The target is a water-soluble analogue of the bacterial potassium channel KcsA.

Target sequence: SADHEREAQKAEEELQKVLEEASKKAVEAERGAPGAALISYPDAIWWSVETATTVGYGDRYPVTEEGRKVAEQVMKAGIEVFALVTAALATDFVRREEERRGH

Starting binder sequence: SEEEKERIFEEALFRRGQLYVEYKEKVEKAKTDEEKAKIAEELIEALNEENKEVHKALGLPIYNAKDYDYAHAIASFLFDDDEVIDEALEKIFN

This is the structural model for those sequences.
């Protein structure tokens, strides 16, 4: 449980660094492109979170090839981190339920 | 409110994580490339439905994600082999 919690927190911290780097790369790739919405760091940070979660807000997304490559990397990182976090939490939940039942 | 939006978002993240774990296990049991492609397609469809529900609950624009980059990221999570990834995506989009 404590080991799983530490692992999940480390993964979330690494994801935050990935999102910060990706936001900078996305702004650099998209700046000056016609129709680009990812032209400021704050906008790119919001975009990176929605992309990592695969929720997507639909109105802010990259329009360049390089920006789309950054988006894919963000999605991959987010999927892996959230799968890890969910697995860690699910394991703790099952163990706690077994302990409550007297197993 | 901002608090309610955060709660909706957190619940959605948890449900997505459950789907990722469930479908990873299904892929590990799959025996053929056809089974693997179907599993990937089902996960993509399930995530698309979740996104529509989350957008609806948060009052966001309609989510329309038949995006190759999105599908490629999901397939890359499910599979380790580039050949399997490419074949699954080809079957999904063709």

All structures and binding outcomes here are computed predictions, not measurements.

## Mutant 1

Problem: Imagine a binder that differs from the starting design only by N51A and D69P. How would its affinity compare?

Solution: Lower affinity is predicted. The binder's Asn51, in helix 2, hydrogen-bonds to the backbone of target Thr54, and its Asp69, in helix 3, forms a salt bridge with target Arg68. Neither alanine nor proline can supply these polar side-chain interactions, which may explain the loss, though the mutant cannot be placed reliably. The starting design stays.

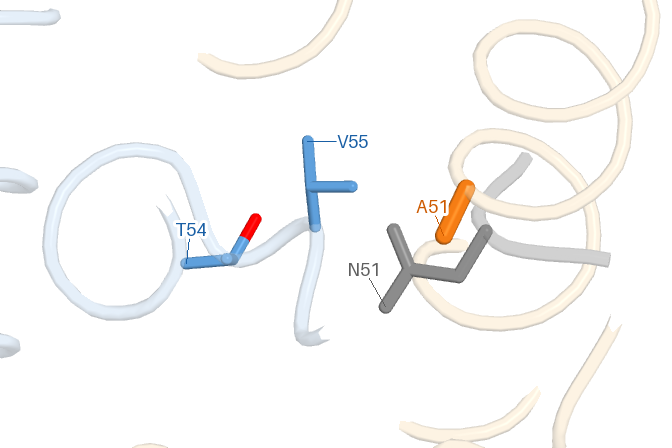
N51A near target Thr54 and Val55, with the old side chain gray, the new one orange and target residues blue. Each close-up shows one of several predicted models, with close polar atoms joined by dashes; the discussion ignores those that don't recur across predictions.

## Mutant 2

Problem: What is the likely effect of R16K and V21L, both in helix 1?

Solution: Likely a gain in binding. The binder's Lys16 preserves arginine's hydrogen bonds to target Thr53 and Thr54 and adds one to the Thr54 backbone. Its Leu21, longer than valine, reaches target Thr86 as well as Ala83 and Ala87, plausibly covering that helix face better. Either could be responsible, and both enter the best design so far.

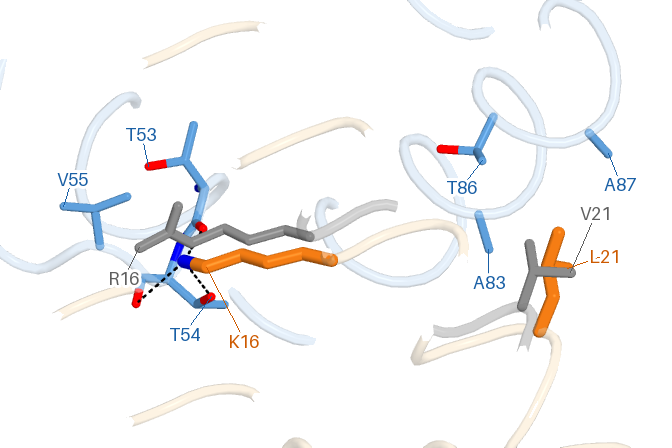
R16K and V21L with target Thr53, Thr54, Ala83, Thr86 and Ala87.

## Mutant 3

Problem: Would F9Y, Y20H and L21I make a stronger or a weaker candidate?

Solution: Much weaker, the prediction suggests, and no dependable pose emerges. In helix 1, the binder's Phe9 lies against target Thr53, Val55 and Tyr57, while its Tyr20 hydrogen-bonds to target Thr54 and covers Ile79 and Ala83. Histidine is smaller and more polar, and isoleucine branches earlier than Leu21, so the nonpolar fit may suffer. None is kept.

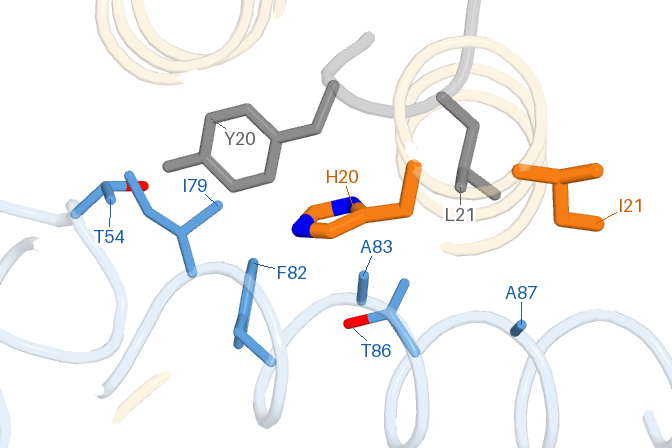
Y20H and L21I with target Thr54, Ile79, Phe82, Ala83, Thr86 and Ala87.

## Mutant 4

Problem: Rate L13V with D69E as positive, negative or null for affinity.

Solution: Positive, by prediction. In helix 1, the binder's Val13 touches target Thr53 and Phe82 just as leucine does. Its Asp69 pairs with target Arg68 but sits near the like charge of Glu72. The longer Glu69 keeps the salt bridge and rests against both residues, perhaps holding its charge in a better spot. Both substitutions are carried forward.

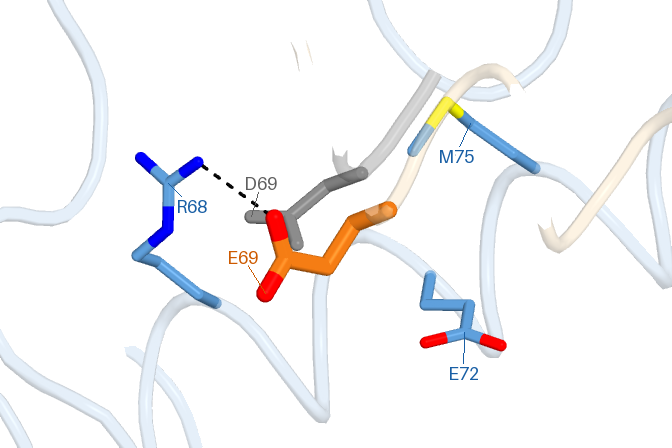
D69E with target Arg68, Glu72 and Met75.

## Mutant 5

Problem: F9Y, E10A and Y70P: keep or toss, binding-wise?

Solution: Keep; predicted binding improves. In helix 3, the binder's Tyr70 contacts target Thr54 and Met75, whereas Pro70 retains Met75 and nestles against the loop of Val55, Gly56 and Tyr57. The pose shifts, bringing binder Tyr63 to target Gly58 and binder Asp67 to target Tyr57, though binder Lys16 loses a hydrogen bond to target Thr54.

The binder's Tyr9 only grazes target Thr53, and position 10 has no lasting contact before or after. A closer fit around the compact proline is therefore a plausible cause, but it is not isolated. All three join the best design so far.

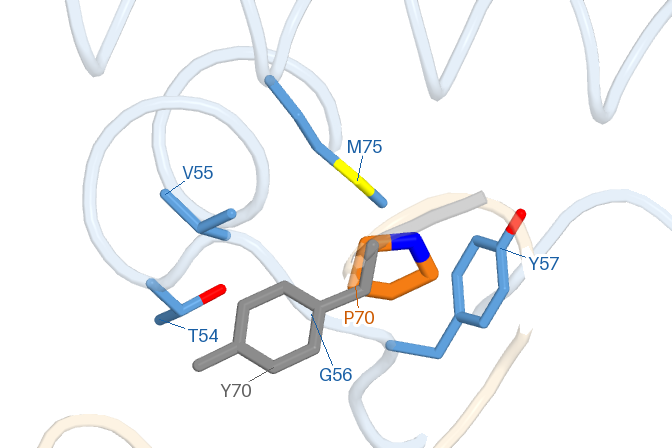
Y70P with target Thr54, Val55, Gly56, Tyr57 and Met75.

## Mutant 6

Problem: How would affinity compare if the best design so far also carried V13I, Y20L and H72D?

Solution: Far lower affinity is expected. The binder's Ile13 keeps valine's contacts, but its Leu20 holds only target Ile79, losing Ala83. In helix 3, binder His72 hydrogen-bonds to target Glu72; aspartate puts a negative charge there instead, probably causing repulsion. The pose moves, and binder Tyr63 and Asp67 leave the target loop. The mutant is dropped.

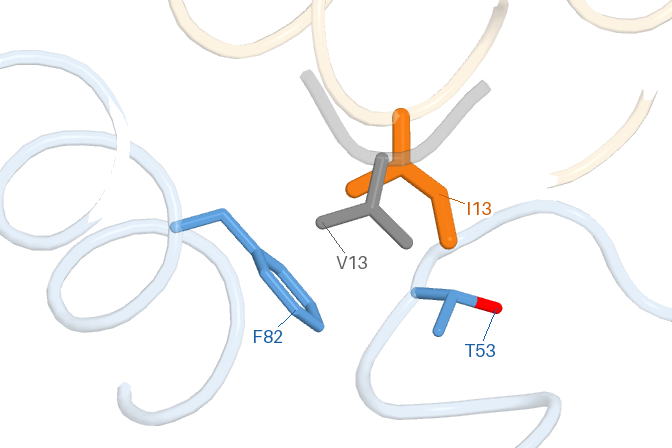
V13I with target Thr53 and Phe82.

## Mutant 7

Problem: What are Y9L, Y63V and E69D likely to do?

Solution: Likely a large loss in binding, with no trustworthy pose. The binder's Tyr9 makes little contact, but its loop residue Tyr63 rests on target Gly58, and its Glu69 now hydrogen-bonds to target Tyr57 besides pairing with Arg68. The shorter valine and aspartate may fall short of these partners. Nothing is kept.

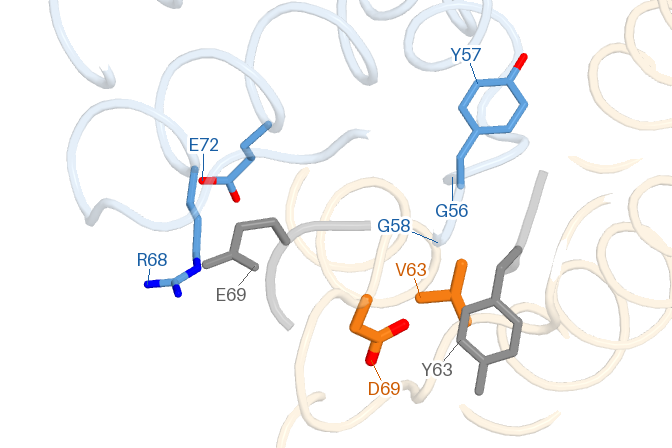
Y63V and E69D with target Gly56, Tyr57, Gly58, Arg68 and Glu72.

## Mutant 8

Problem: Is the mutant with I62P and A65G, both in the loop before helix 3, a stronger or a weaker candidate?

Solution: Weaker, it seems from the model. The binder's Ile62 only brushes target Gly58, and Pro62, Ala65 and Gly65 have no persistent contact. Yet nearby binder Tyr63 and Asp67 lose target Gly58 and Tyr57. Proline restricts a backbone and glycine loosens it, so the effect may run through loop shape. Both are discarded.

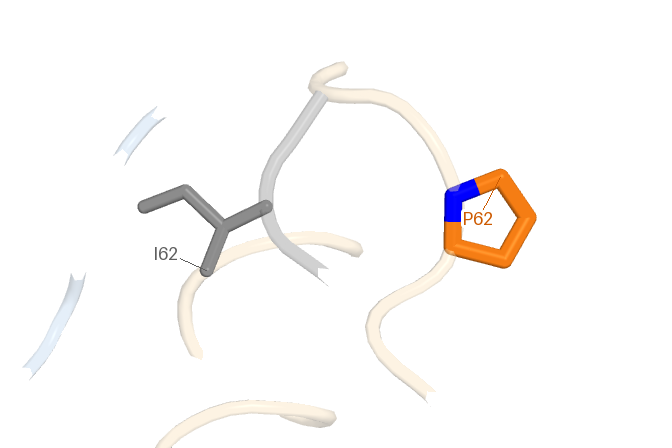
I62P, with the old binder laid onto the new pose and no target residue close enough to draw.

## Mutant 9

Problem: Are G17A, Y20W and P70L positive, negative or null for affinity?

Solution: Strongly negative, most likely. Each enlarges a binder residue facing the target: Gly17 in helix 1 skims target Phe82 and Thr86, Tyr20 meets Ile79 and Ala83, and Pro70 fits against the target loop. Crowding is a reasonable guess, but the pose is too uncertain to confirm it. The best design so far stands.

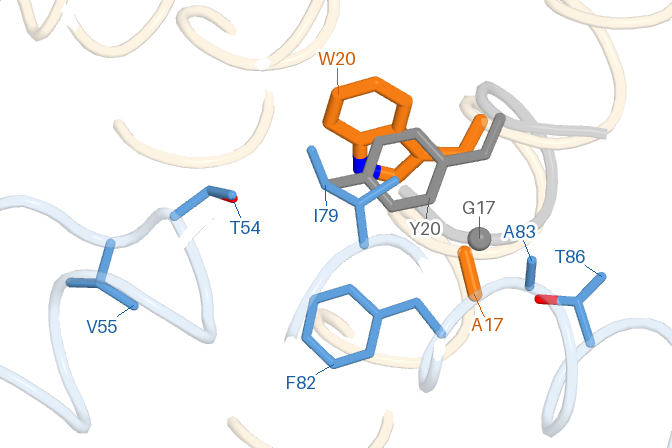
Y20W and G17A with target Thr54, Val55, Ile79, Phe82, Ala83 and Thr86.

## Mutant 10

Problem: For binding, should A37I and D67N be kept or tossed?

Solution: Either; predicted binding is about the same. Binder position 37, in helix 2, has no regular contact with either side chain. In the loop, binder Asn67 stays against target Tyr57 and adds a hydrogen bond to Arg68, suggesting that a negative charge is dispensable here. Other contacts come and go, and the mutant is not adopted.

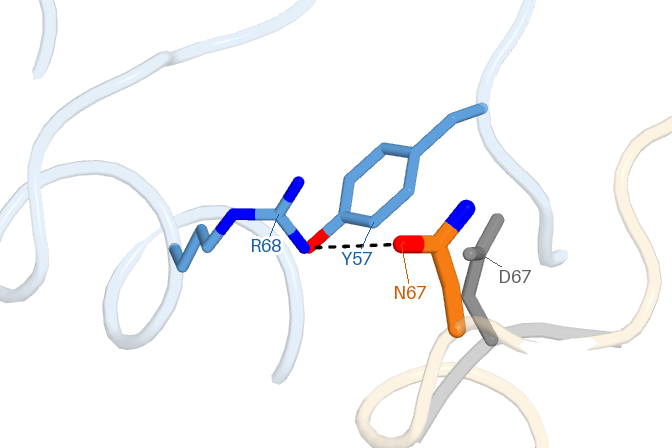
D67N with target Tyr57 and Arg68.

## Mutant 11

Problem: Imagine adding N51Q, D67S and F77L. How would affinity compare?

Solution: It is predicted to be much lower. The binder's Gln51 still touches target Thr54 but lacks asparagine's hydrogen bond to its backbone, while Ser67 remains beside target Tyr57. In helix 3, binder Phe77 covers target Ile79 and Ala83; leucine instead meets the charged Lys76 and Glu80. The lost bond and lost nonpolar contact could both matter. None is retained.

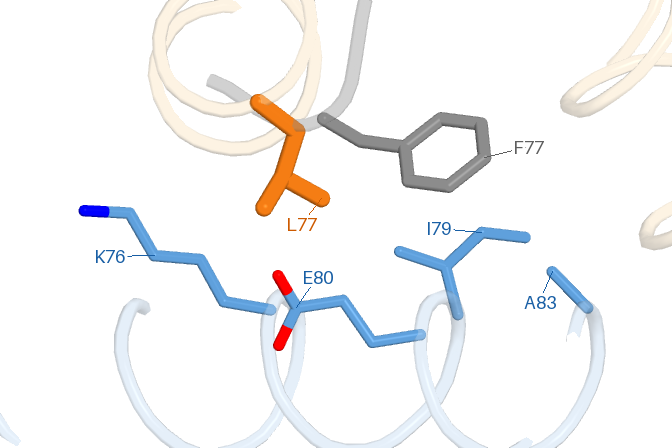
F77L with target Lys76, Ile79, Glu80 and Ala83.

## Mutant 12

Problem: What is the likely effect of V13I and F14I in helix 1?

Solution: Likely no real change. The binder's Ile13 meets target Thr53 and Phe82 as valine does, and its Ile14 keeps target Leu89 while giving up phenylalanine's contact with Thr86. These sites seem to accept similar nonpolar side chains, which points toward Y20L or H72D as the trouble in mutant 6. The best design so far is unchanged.

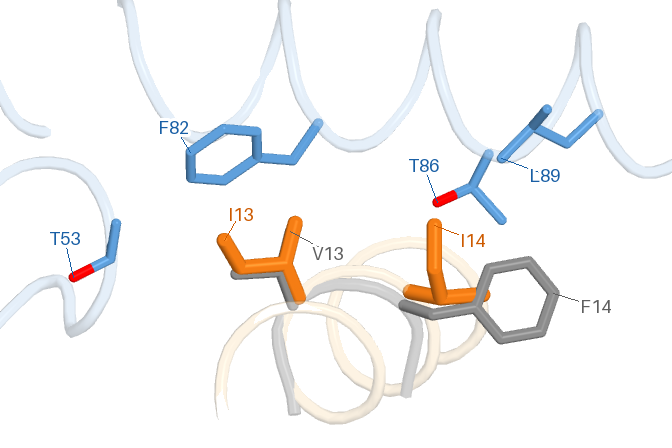
V13I and F14I with target Thr53, Phe82, Thr86 and Leu89.

## Mutant 13

Problem: Would K16R, I62V and E69L give a stronger or a weaker binder?

Solution: Far weaker, as modelled. The binder's Arg16 keeps the hydrogen bond to the target Thr53 backbone, and Val62 loses only a faint touch on target Gly58. Binder Leu69 lies against target Arg68, Glu72 and Met75 but can form neither the salt bridge to Arg68 nor the hydrogen bond to Tyr57. That polar loss is the likeliest cause, and the mutant is set aside.

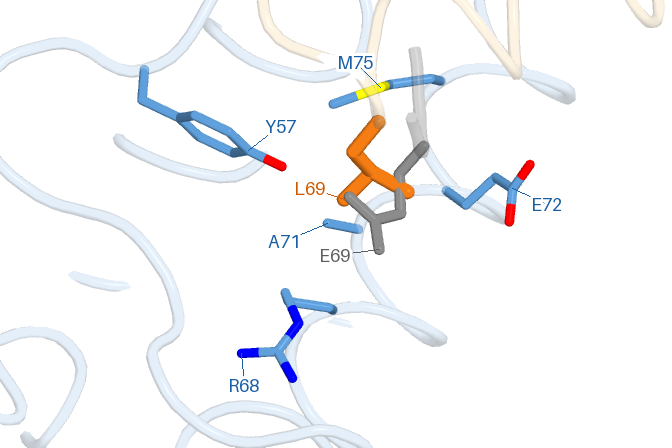
E69L with target Tyr57, Arg68, Ala71, Glu72 and Met75.

## Mutant 14

Problem: Rate Y9W, I62E and I74L as positive, negative or null for affinity.

Solution: Very negative in the prediction, with no reliable placement. The binder's Tyr9 and Ile62 hardly reach target Thr53 and Gly58, while its Ile74, in helix 3, leans on target Val55. Added bulk, a new charge or altered branching could each disturb the fit, but these light contacts do not explain so large a loss. None is kept.

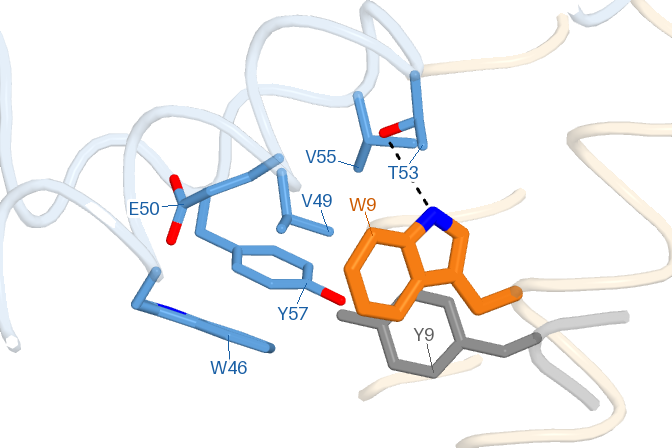
Y9W with target Trp46, Val49, Glu50, Thr53, Val55 and Tyr57.

## Mutant 15

Problem: K16N with N64S: keep or toss?

Solution: Toss; computed binding worsens greatly. The binder's Lys16 hydrogen-bonds to the target Thr53 backbone, whereas the short Asn16 merely skims Thr53, Thr54 and Phe82. In the loop, binder Asn64 makes a backbone-to-backbone hydrogen bond with target Tyr57. Ser64 loses it, perhaps through a change in loop shape. The pose shifts, and binder Asn51 also lets go of target Thr54.

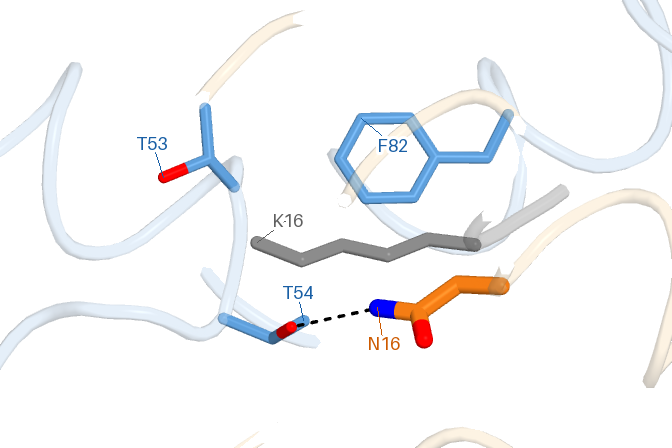
K16N with target Thr53, Thr54 and Phe82.

## Mutant 16

Problem: How would a binder differing only by K16Q, L21F and E69R compare in affinity?

Solution: Much lower affinity is predicted, and the pose is unresolved. Binder Arg69 would put a positive charge by target Arg68, where glutamate forms a salt bridge. Gln16 lacks lysine's charge and some of its reach, and Phe21 may be too bulky against target Ala83, Thr86 and Ala87. Any could contribute, and all are dropped.

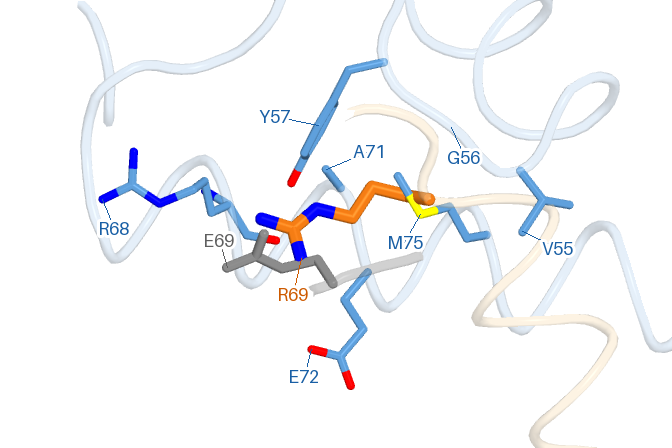
E69R, with the mutant laid onto the earlier design's pose, near target Tyr57, Arg68, Glu72 and Met75.

## Mutant 17

Problem: What is likely to follow from E69D and P70E?

Solution: Likely a large loss in binding. The binder's Asp69 still pairs with target Arg68, but loses the hydrogen bond to Tyr57 and sits near the negative Glu72. Its Glu70 contacts target Thr54 and Met75, abandoning proline's hold on Val55, Gly56 and Tyr57. A looser grip on the target loop probably explains the result. Neither is kept.

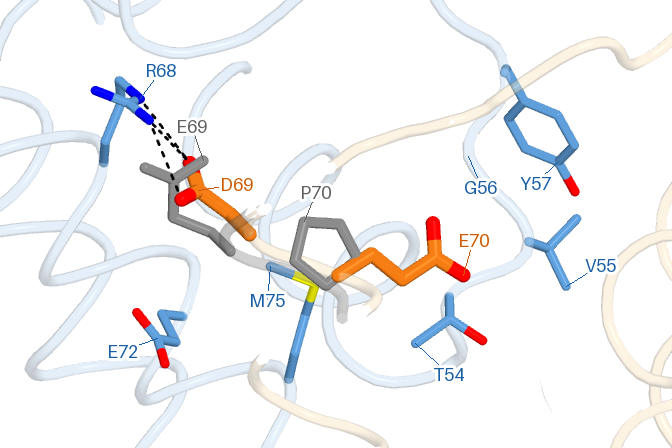
E69D and P70E with target Thr54, Val55, Gly56, Tyr57, Arg68, Glu72 and Met75.

## The final design

The overall best is mutant 5, which carries F9Y, E10A, L13V, R16K, V21L, D69E and Y70P. It is predicted to bind far better than the starting design, and its interface is modelled with confidence.

Final sequence: SEEEKERIYAEAVFRKGQLYLEYKEKVEKAKTDEEKAKIAEELIEALNEENKEVHKALGLPIYNAKDYEPAHAIASFLFDDDEVIDEALEKIFN

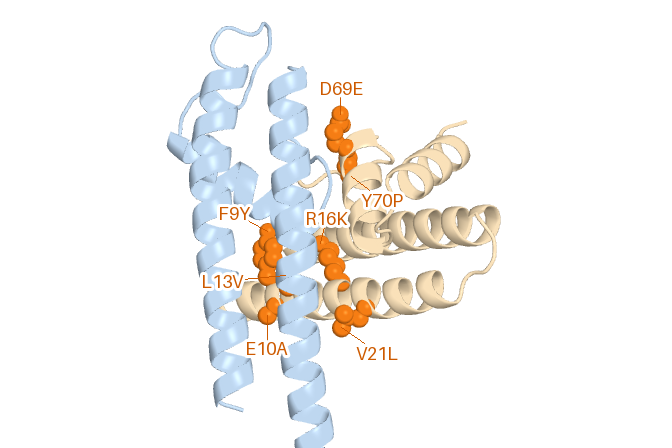
The final complex, with the target pale blue, the binder pale orange and side chains that differ from the start as orange spheres.

## What the target wants

Every mutant combines substitutions, so the preferences at single positions are inferences.

Along the target helix from Ile79 to Leu89, the predictions favor well-sized nonpolar or aromatic binder side chains: Tyr20 and Phe77 over Ile79 and Ala83, and Leu21 over Ala83, Thr86 and Ala87. Binder positions 13 and 14 appear more forgiving and accept isoleucine.

At target Thr53 and Thr54, they favor hydrogen-bond donors that reach the backbone: a long, basic residue at binder position 16, lysine in the best design, and asparagine at 51. The target loop from Val55 to Gly58 is best met by a compact Pro70, supported by the binder's Tyr63, Asn64 and Asp67 or Asn67. Near target Arg68 and Glu72, they favor binder Glu69 for its charge and length, and His72 as a hydrogen-bond partner.

The predictions argue against a shorter, uncharged or positive residue at binder position 69, an acid at 72, and shortening Lys16. They also discourage replacing Tyr20, Asn51, Pro70 or Phe77, or altering the backbone flexibility of the loop before helix 3.